# Mutations in a minibinder against Planctomycetia CutA

Target, the divalent-cation tolerance protein CutA: MTEAIQIVTTVADQQEAERIADFLVSQRLAACVQIGGPVTSLFRWEGKLDMAREWQLTIKTHASRYAEVEAAIRRIHTYDEPEILALPILAGSEGYLRWLAESVDAAV

Starting binder, 79 residues: GDEELERLIREMARGPFSEDEAERLFERYLERAESPEEFNRIYMKMLRILAELAPNNPYADRALDILIRYLKRRVGRRR

Predicted complex (target, then binder):
């Protein structure tokens, strides 16, 4: 088990994904953000089945940054209750994990 | 340009300002955008400047919230 985590969130359009990604990386809250999509999301909202085209952000960061990343996403995100989930990174190459921690000022 | 925008944002963040004053500054530069991509680049630059200032500057933190709210009003509620 590493101290690295992957945080996932989804957004309504590519420009929003870029804004969140840019904010997180420029503020040193994430080492890397990958923007994927579009995806088709199927969900129930306010009692009805709905479908939307969305973009995914995959955020590579250190576990010590989770609260700050969540706060930043919530502040910027246009959804009332955005999907924000952290997944542990079981293992990774030593050089990559070192770079990740240094990128967010979490070197130990 | 970009240098002028940065100077004006930093000057606004030195003291009290009304929400209307902040929005007029943001609109001045955002309405020049000729594409969604250019709009987004300008907006992201504004976010970077204000976020850098905000931890030690309550005026900058307030302007940051106004900038975020400004965009949310333009896009409307999503879900």

The binder's third helix lies against a target helix bearing Gln15, Glu18, Arg19, Asp22, Phe23 and Gln27. Its fourth helix meets target Arg75 and Ile76, and its tail reaches target Phe43, Trp45, Glu54 and Tyr79. All structures and binding effects described here are computed, not measured.

## A51S+E52P+V75A

With A51S+E52P+V75A, predicted binding goes down sharply. Binder Ala51 originally rests against target Phe23 and Gln27, while binder Glu52 and Val75 only graze the target. The variant cannot be placed reliably. Proline may distort the third helix, but its effect is not isolated.

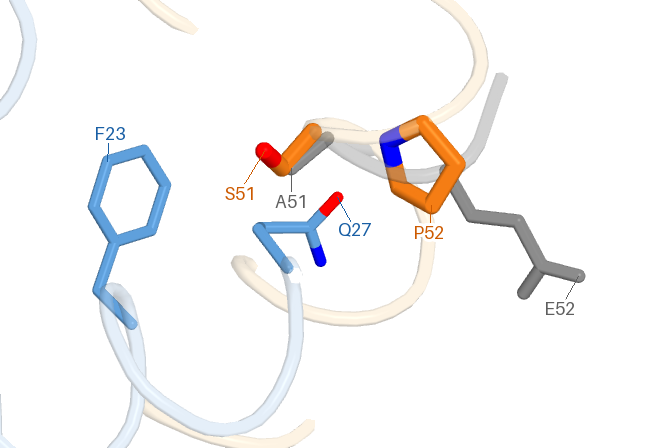
A51S and E52P near target Phe23 and Gln27, with old side chains gray, new ones orange and target residues blue. Here and below, any dashes link polar atoms that lie close in one sampled model; the description keeps to bonds found in a majority of the models.

## D65L+R79Y

Relative to the working design, D65L+R79Y seems to strongly disfavor complex formation in the model, and no dependable arrangement emerges. Binder Asp65 forms a salt bridge with target Arg75. Binder Arg79 pairs with target Glu54 and lies against target Phe43, Trp45 and Tyr79. Neither replacement is charged, so losing both ion pairs is a plausible cause.

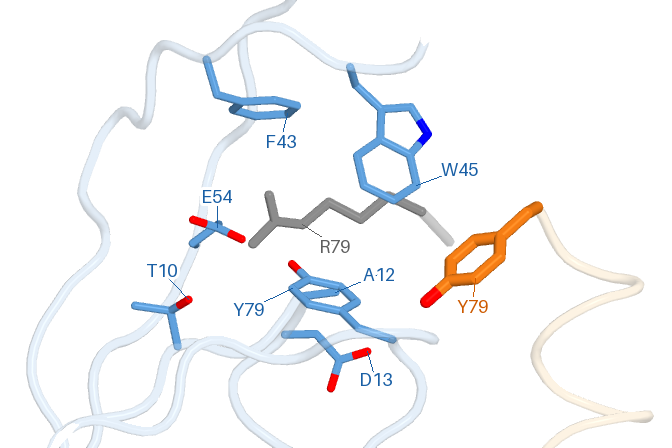
R79Y, overlaid on the earlier pose, near target Phe43, Trp45, Glu54 and Tyr79.

## N40M+R77N

For N40M+R77N, binding is expected to decrease greatly. Binder Asn40 hydrogen-bonds to target Glu18, Arg19 and the Gln15 backbone, a network methionine cannot reproduce. R77N also removes the charge that pairs with target Asp80. Either change could explain why the complex becomes uncertain.

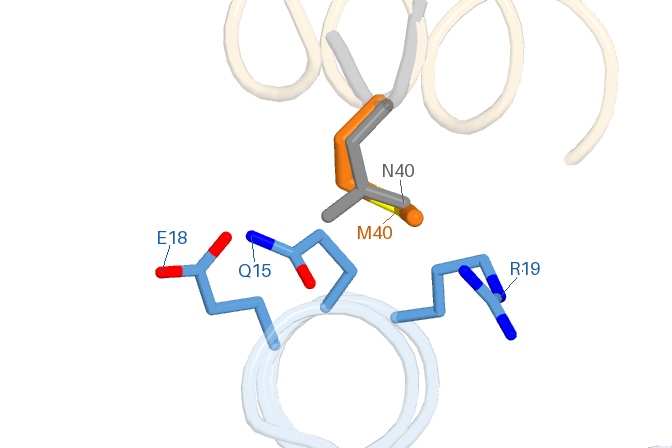
N40M, overlaid on the earlier pose, near target Gln15, Glu18 and Arg19.

## R48Y+A51V

The computed result for R48Y+A51V is a large loss of binding, with no well-defined complex. Tyrosine cannot replace the salt bridge from binder Arg48 to target Asp22, and branched valine may crowd target Phe23 and Gln27 where alanine fits.

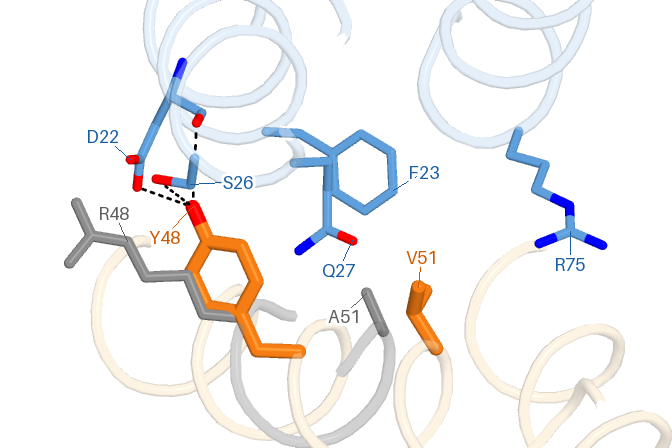
R48Y and A51V near target Asp22, Phe23 and Gln27.

## N40D+R79Y

For N40D+R79Y, predicted affinity falls steeply and the binder's position is unresolved. Aspartate keeps the shape of binder Asn40 but lacks its hydrogen-bond donor and may repel target Glu18. Tyrosine again removes the tail's charge pairing with target Glu54.

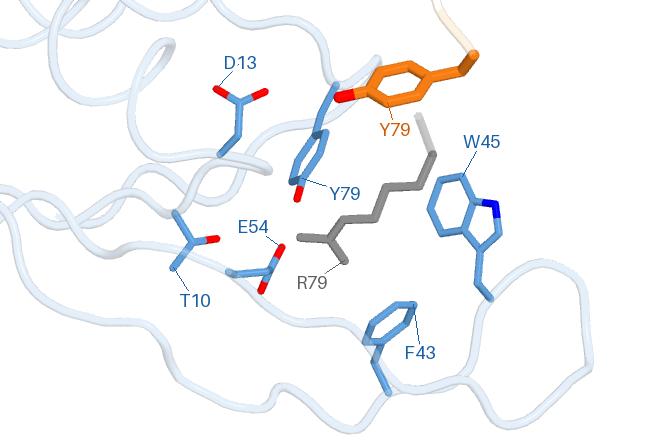
R79Y, overlaid on the earlier pose, near target Phe43, Trp45, Glu54 and Tyr79.

## E52K+D65E

With E52K+D65E, predicted binding stays about level, and the starting design is kept. Binder Lys52, like the glutamate before it, only brushes target Gln27. The longer Glu65 gives up the salt bridge to target Arg75, and binder Asp61 loses a backbone hydrogen bond to that residue. These contacts therefore appear dispensable here.

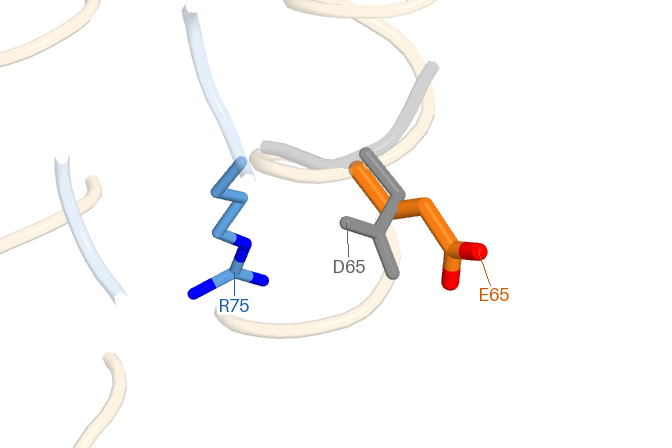
D65E beside target Arg75.

## Y43D+R48Y+R79Y

In the model, Y43D+R48Y+R79Y seems to heavily disfavor complex formation, leaving no credible docking. The mutations remove the ring that binder Tyr43 lays against target Arg19, along with the arginines paired with target Asp22 and Glu54. Their individual costs cannot be separated.

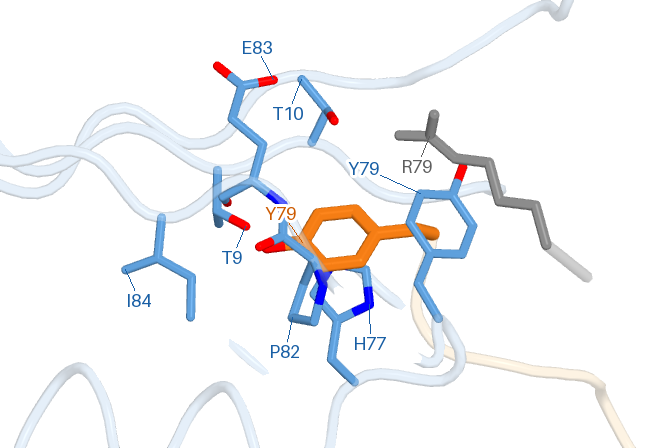
R79Y, overlaid on the earlier pose, near target His77, Tyr79 and Pro82.

## A51G+E52D

For A51G+E52D, binding is expected to increase greatly, and this variant becomes the working design. Binder Gly51 makes only light contact with target Phe23 and Gln27, while Asp52 now hydrogen-bonds to Gln27, including through backbone. Removing the methyl group may let the helix settle where the shorter acid can engage, although neither mutation is tested alone.

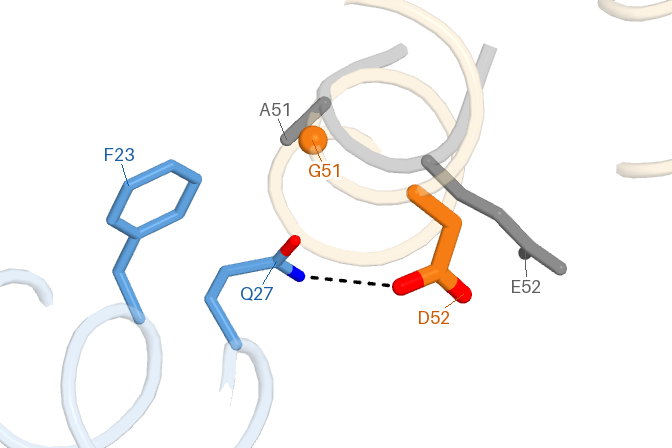
A51G and E52D near target Phe23 and Gln27.

## Y43I+D52T+R79W

The computed result for Y43I+D52T+R79W is a large loss against the new working design, with no trustworthy placement. The variant alters the binder's packing on target Arg19 and replaces the aspartate bonded to target Gln27. Tryptophan might suit the aromatic neighbors of binder position 79, but it offers target Glu54 no countercharge.

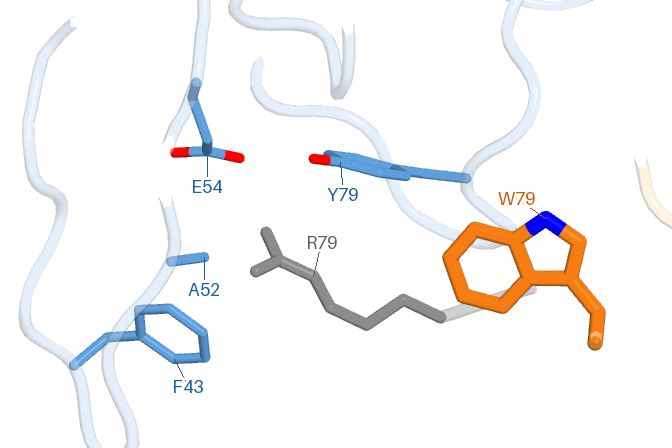
R79W, overlaid on the earlier pose, near target Phe43, Glu54 and Tyr79.

## D65R+R79F

For D65R+R79F, predicted affinity falls sharply, and the model settles on no clear complex. Binder Arg65 would face target Arg75 with a like charge in place of a salt bridge. Phenylalanine cannot maintain the tail's ion pair with target Glu54.

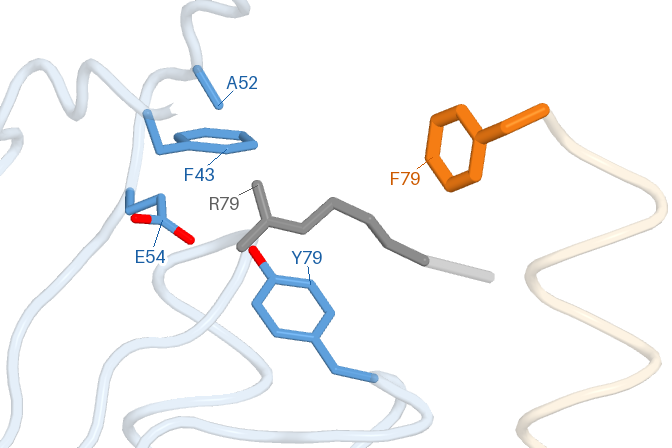
R79F, overlaid on the earlier pose, near target Phe43, Glu54 and Tyr79.

## M44L+R48L+I68F

With M44L+R48L+I68F, predicted binding goes far down and the docking becomes unreliable. Binder Met44 sits against target Glu18, Arg19 and Asp22, and binder Ile68 against target Arg75 and Ile76. Both replacements stay hydrophobic but change shape, and phenylalanine may be too bulky. R48L also removes the charge facing target Asp22.

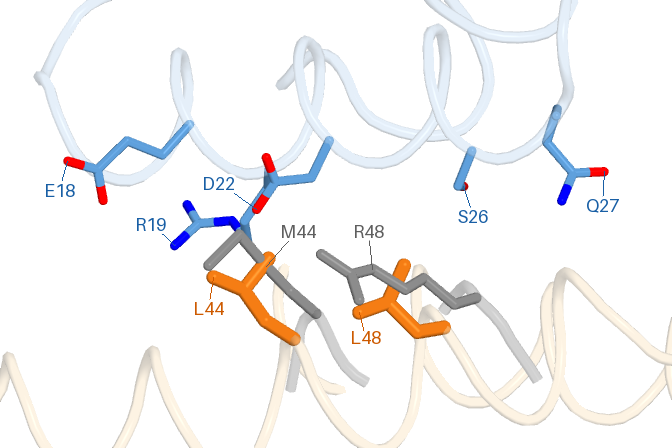
M44L and R48L near target Glu18, Arg19, Asp22 and Ser26.

## E37D+N40S+R79Q

E37D+N40S+R79Q is predicted to strongly disfavor complex formation, and its binding mode is undetermined. Binder Glu37 only skims target Gln15, so the other mutations are likelier causes. Serine may be too short for the hydrogen bonds of binder Asn40, and glutamine, though polar, cannot form a salt bridge with target Glu54.

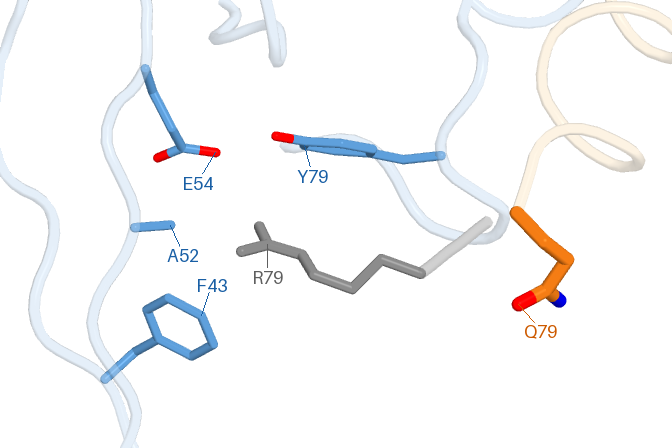
R79Q, overlaid on the earlier pose, near target Phe43, Glu54 and Tyr79.

## E37D+D61G+D65N

For E37D+D61G+D65N, binding is expected to decrease greatly. Both binder salt bridges to target Arg75 disappear: Gly61 hardly reaches it, and Asn65 offers only a hydrogen bond. Binder Asp37 gains a hydrogen bond to target Gln15 but approaches the like-charged Glu18, and binder Asp52 loses its backbone bond to target Gln27. Given the earlier result with Glu65, target Arg75 may need at least one ionic partner.

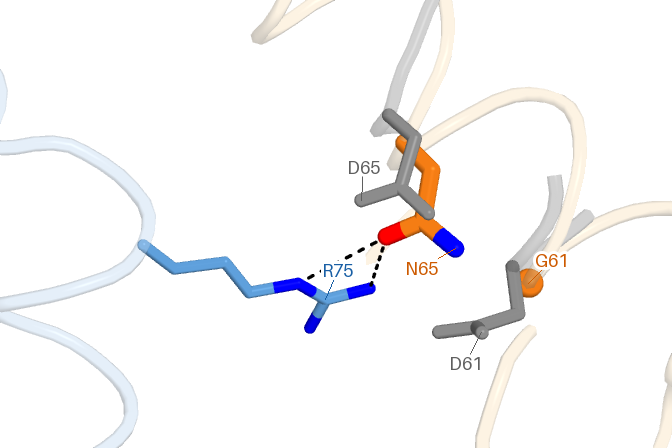
D61G and D65N beside target Arg75.

## P36K+P55R+I68A

The computed result for P36K+P55R+I68A is a gain in binding, and all three mutations are carried forward. Binder Lys36 lies against target Gln15, which proline only grazed. Binder Arg55 adds a hydrogen bond to target Gln27 from a previously unengaged position. Binder Ala68 keeps contact with target Arg75 but leaves Ile76.

Elsewhere, binder Leu47 now meets target Phe23, and binder Asp61 loses its backbone bond to target Arg75. The added contacts may outweigh the losses, but no single mutation can be credited.

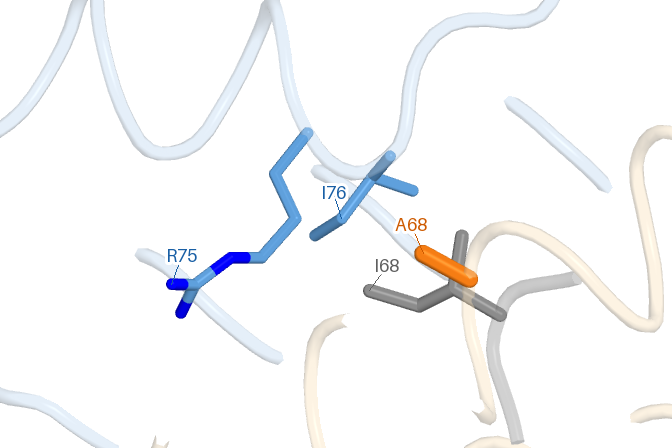
I68A near target Arg75 and Ile76.

## M44I+L47Q+Y70W

For M44I+L47Q+Y70W, predicted affinity rises, and this variant becomes the working design. Binder Ile44 covers target Glu18, Arg19 and Asp22 as methionine did. Binder Gln47 stays against target Phe23 and adds a hydrogen bond to the Arg19 backbone, which leucine's side chain cannot make. That bond may underlie the gain, even as binder Arg48 loses touch with target Ser26. Neither tyrosine nor tryptophan at binder position 70 steadily contacts the target, so any contribution there is unexplained.

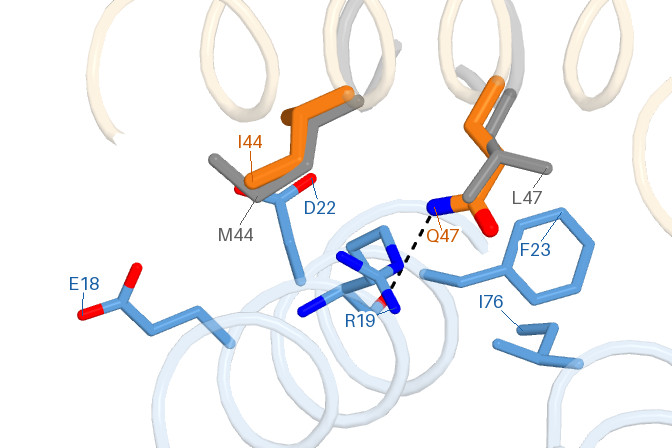
M44I and L47Q near target Glu18, Arg19, Asp22 and Phe23.

## D61I+R79L

With D61I+R79L, predicted binding goes down sharply, and no convincing complex is obtained. Hydrophobic side chains replace the binder residues paired with target Arg75 and Glu54, probably leaving those charges less well compensated.

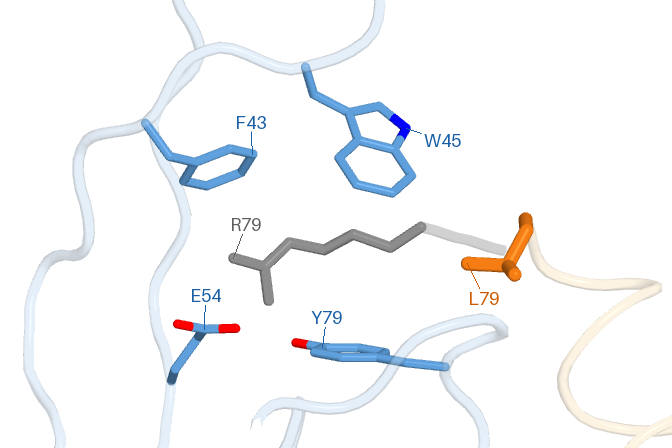
R79L, overlaid on the earlier pose, near target Phe43, Trp45, Glu54 and Tyr79.

## Final design and the preferences of the site

The best design carries P36K+M44I+L47Q+A51G+E52D+P55R+I68A+Y70W. It is predicted to bind far better than the starting design, with a confidently modelled interface, although the hydrogen bond from binder Arg55 is not among its final contacts.

Final binder: GDEELERLIREMARGPFSEDEAERLFERYLERAESKEEFNRIYIKMQRILGDLARNNPYADRALDILARWLKRRVGRRR

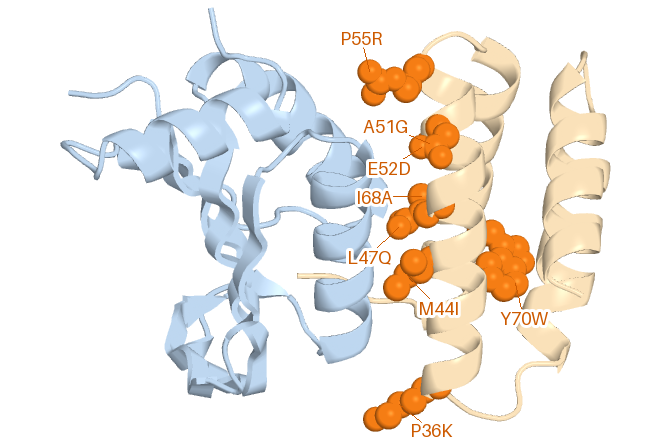
The final complex, with the target pale blue, the binder pale orange and side chains that differ from the start as orange spheres.

Along the binder's third helix, the predictions favor Asn40 for hydrogen bonding around target Gln15, Glu18 and Arg19, with Tyr43 and a hydrophobic residue such as Ile44 packed alongside. They favor an amide at position 47 to reach the target backbone, and Arg48 opposite target Asp22. Near target Phe23 and Gln27, they prefer the compact binder pair Gly51 and Asp52.

On the fourth helix, they favor acidic partners for target Arg75, supplied by binder Asp61 and Asp65. Alanine suffices at binder position 68, and binder Lys72 bonds to the target backbone nearby. In the tail, binder Arg79 suits a site that combines aromatic rings with target Glu54.

Because every variant combines mutations, these preferences remain inferences. The predictions argue against replacing binder Asn40, Tyr43, Arg48 or Arg79, enlarging binder position 51, or stripping target Arg75 of its acidic partners.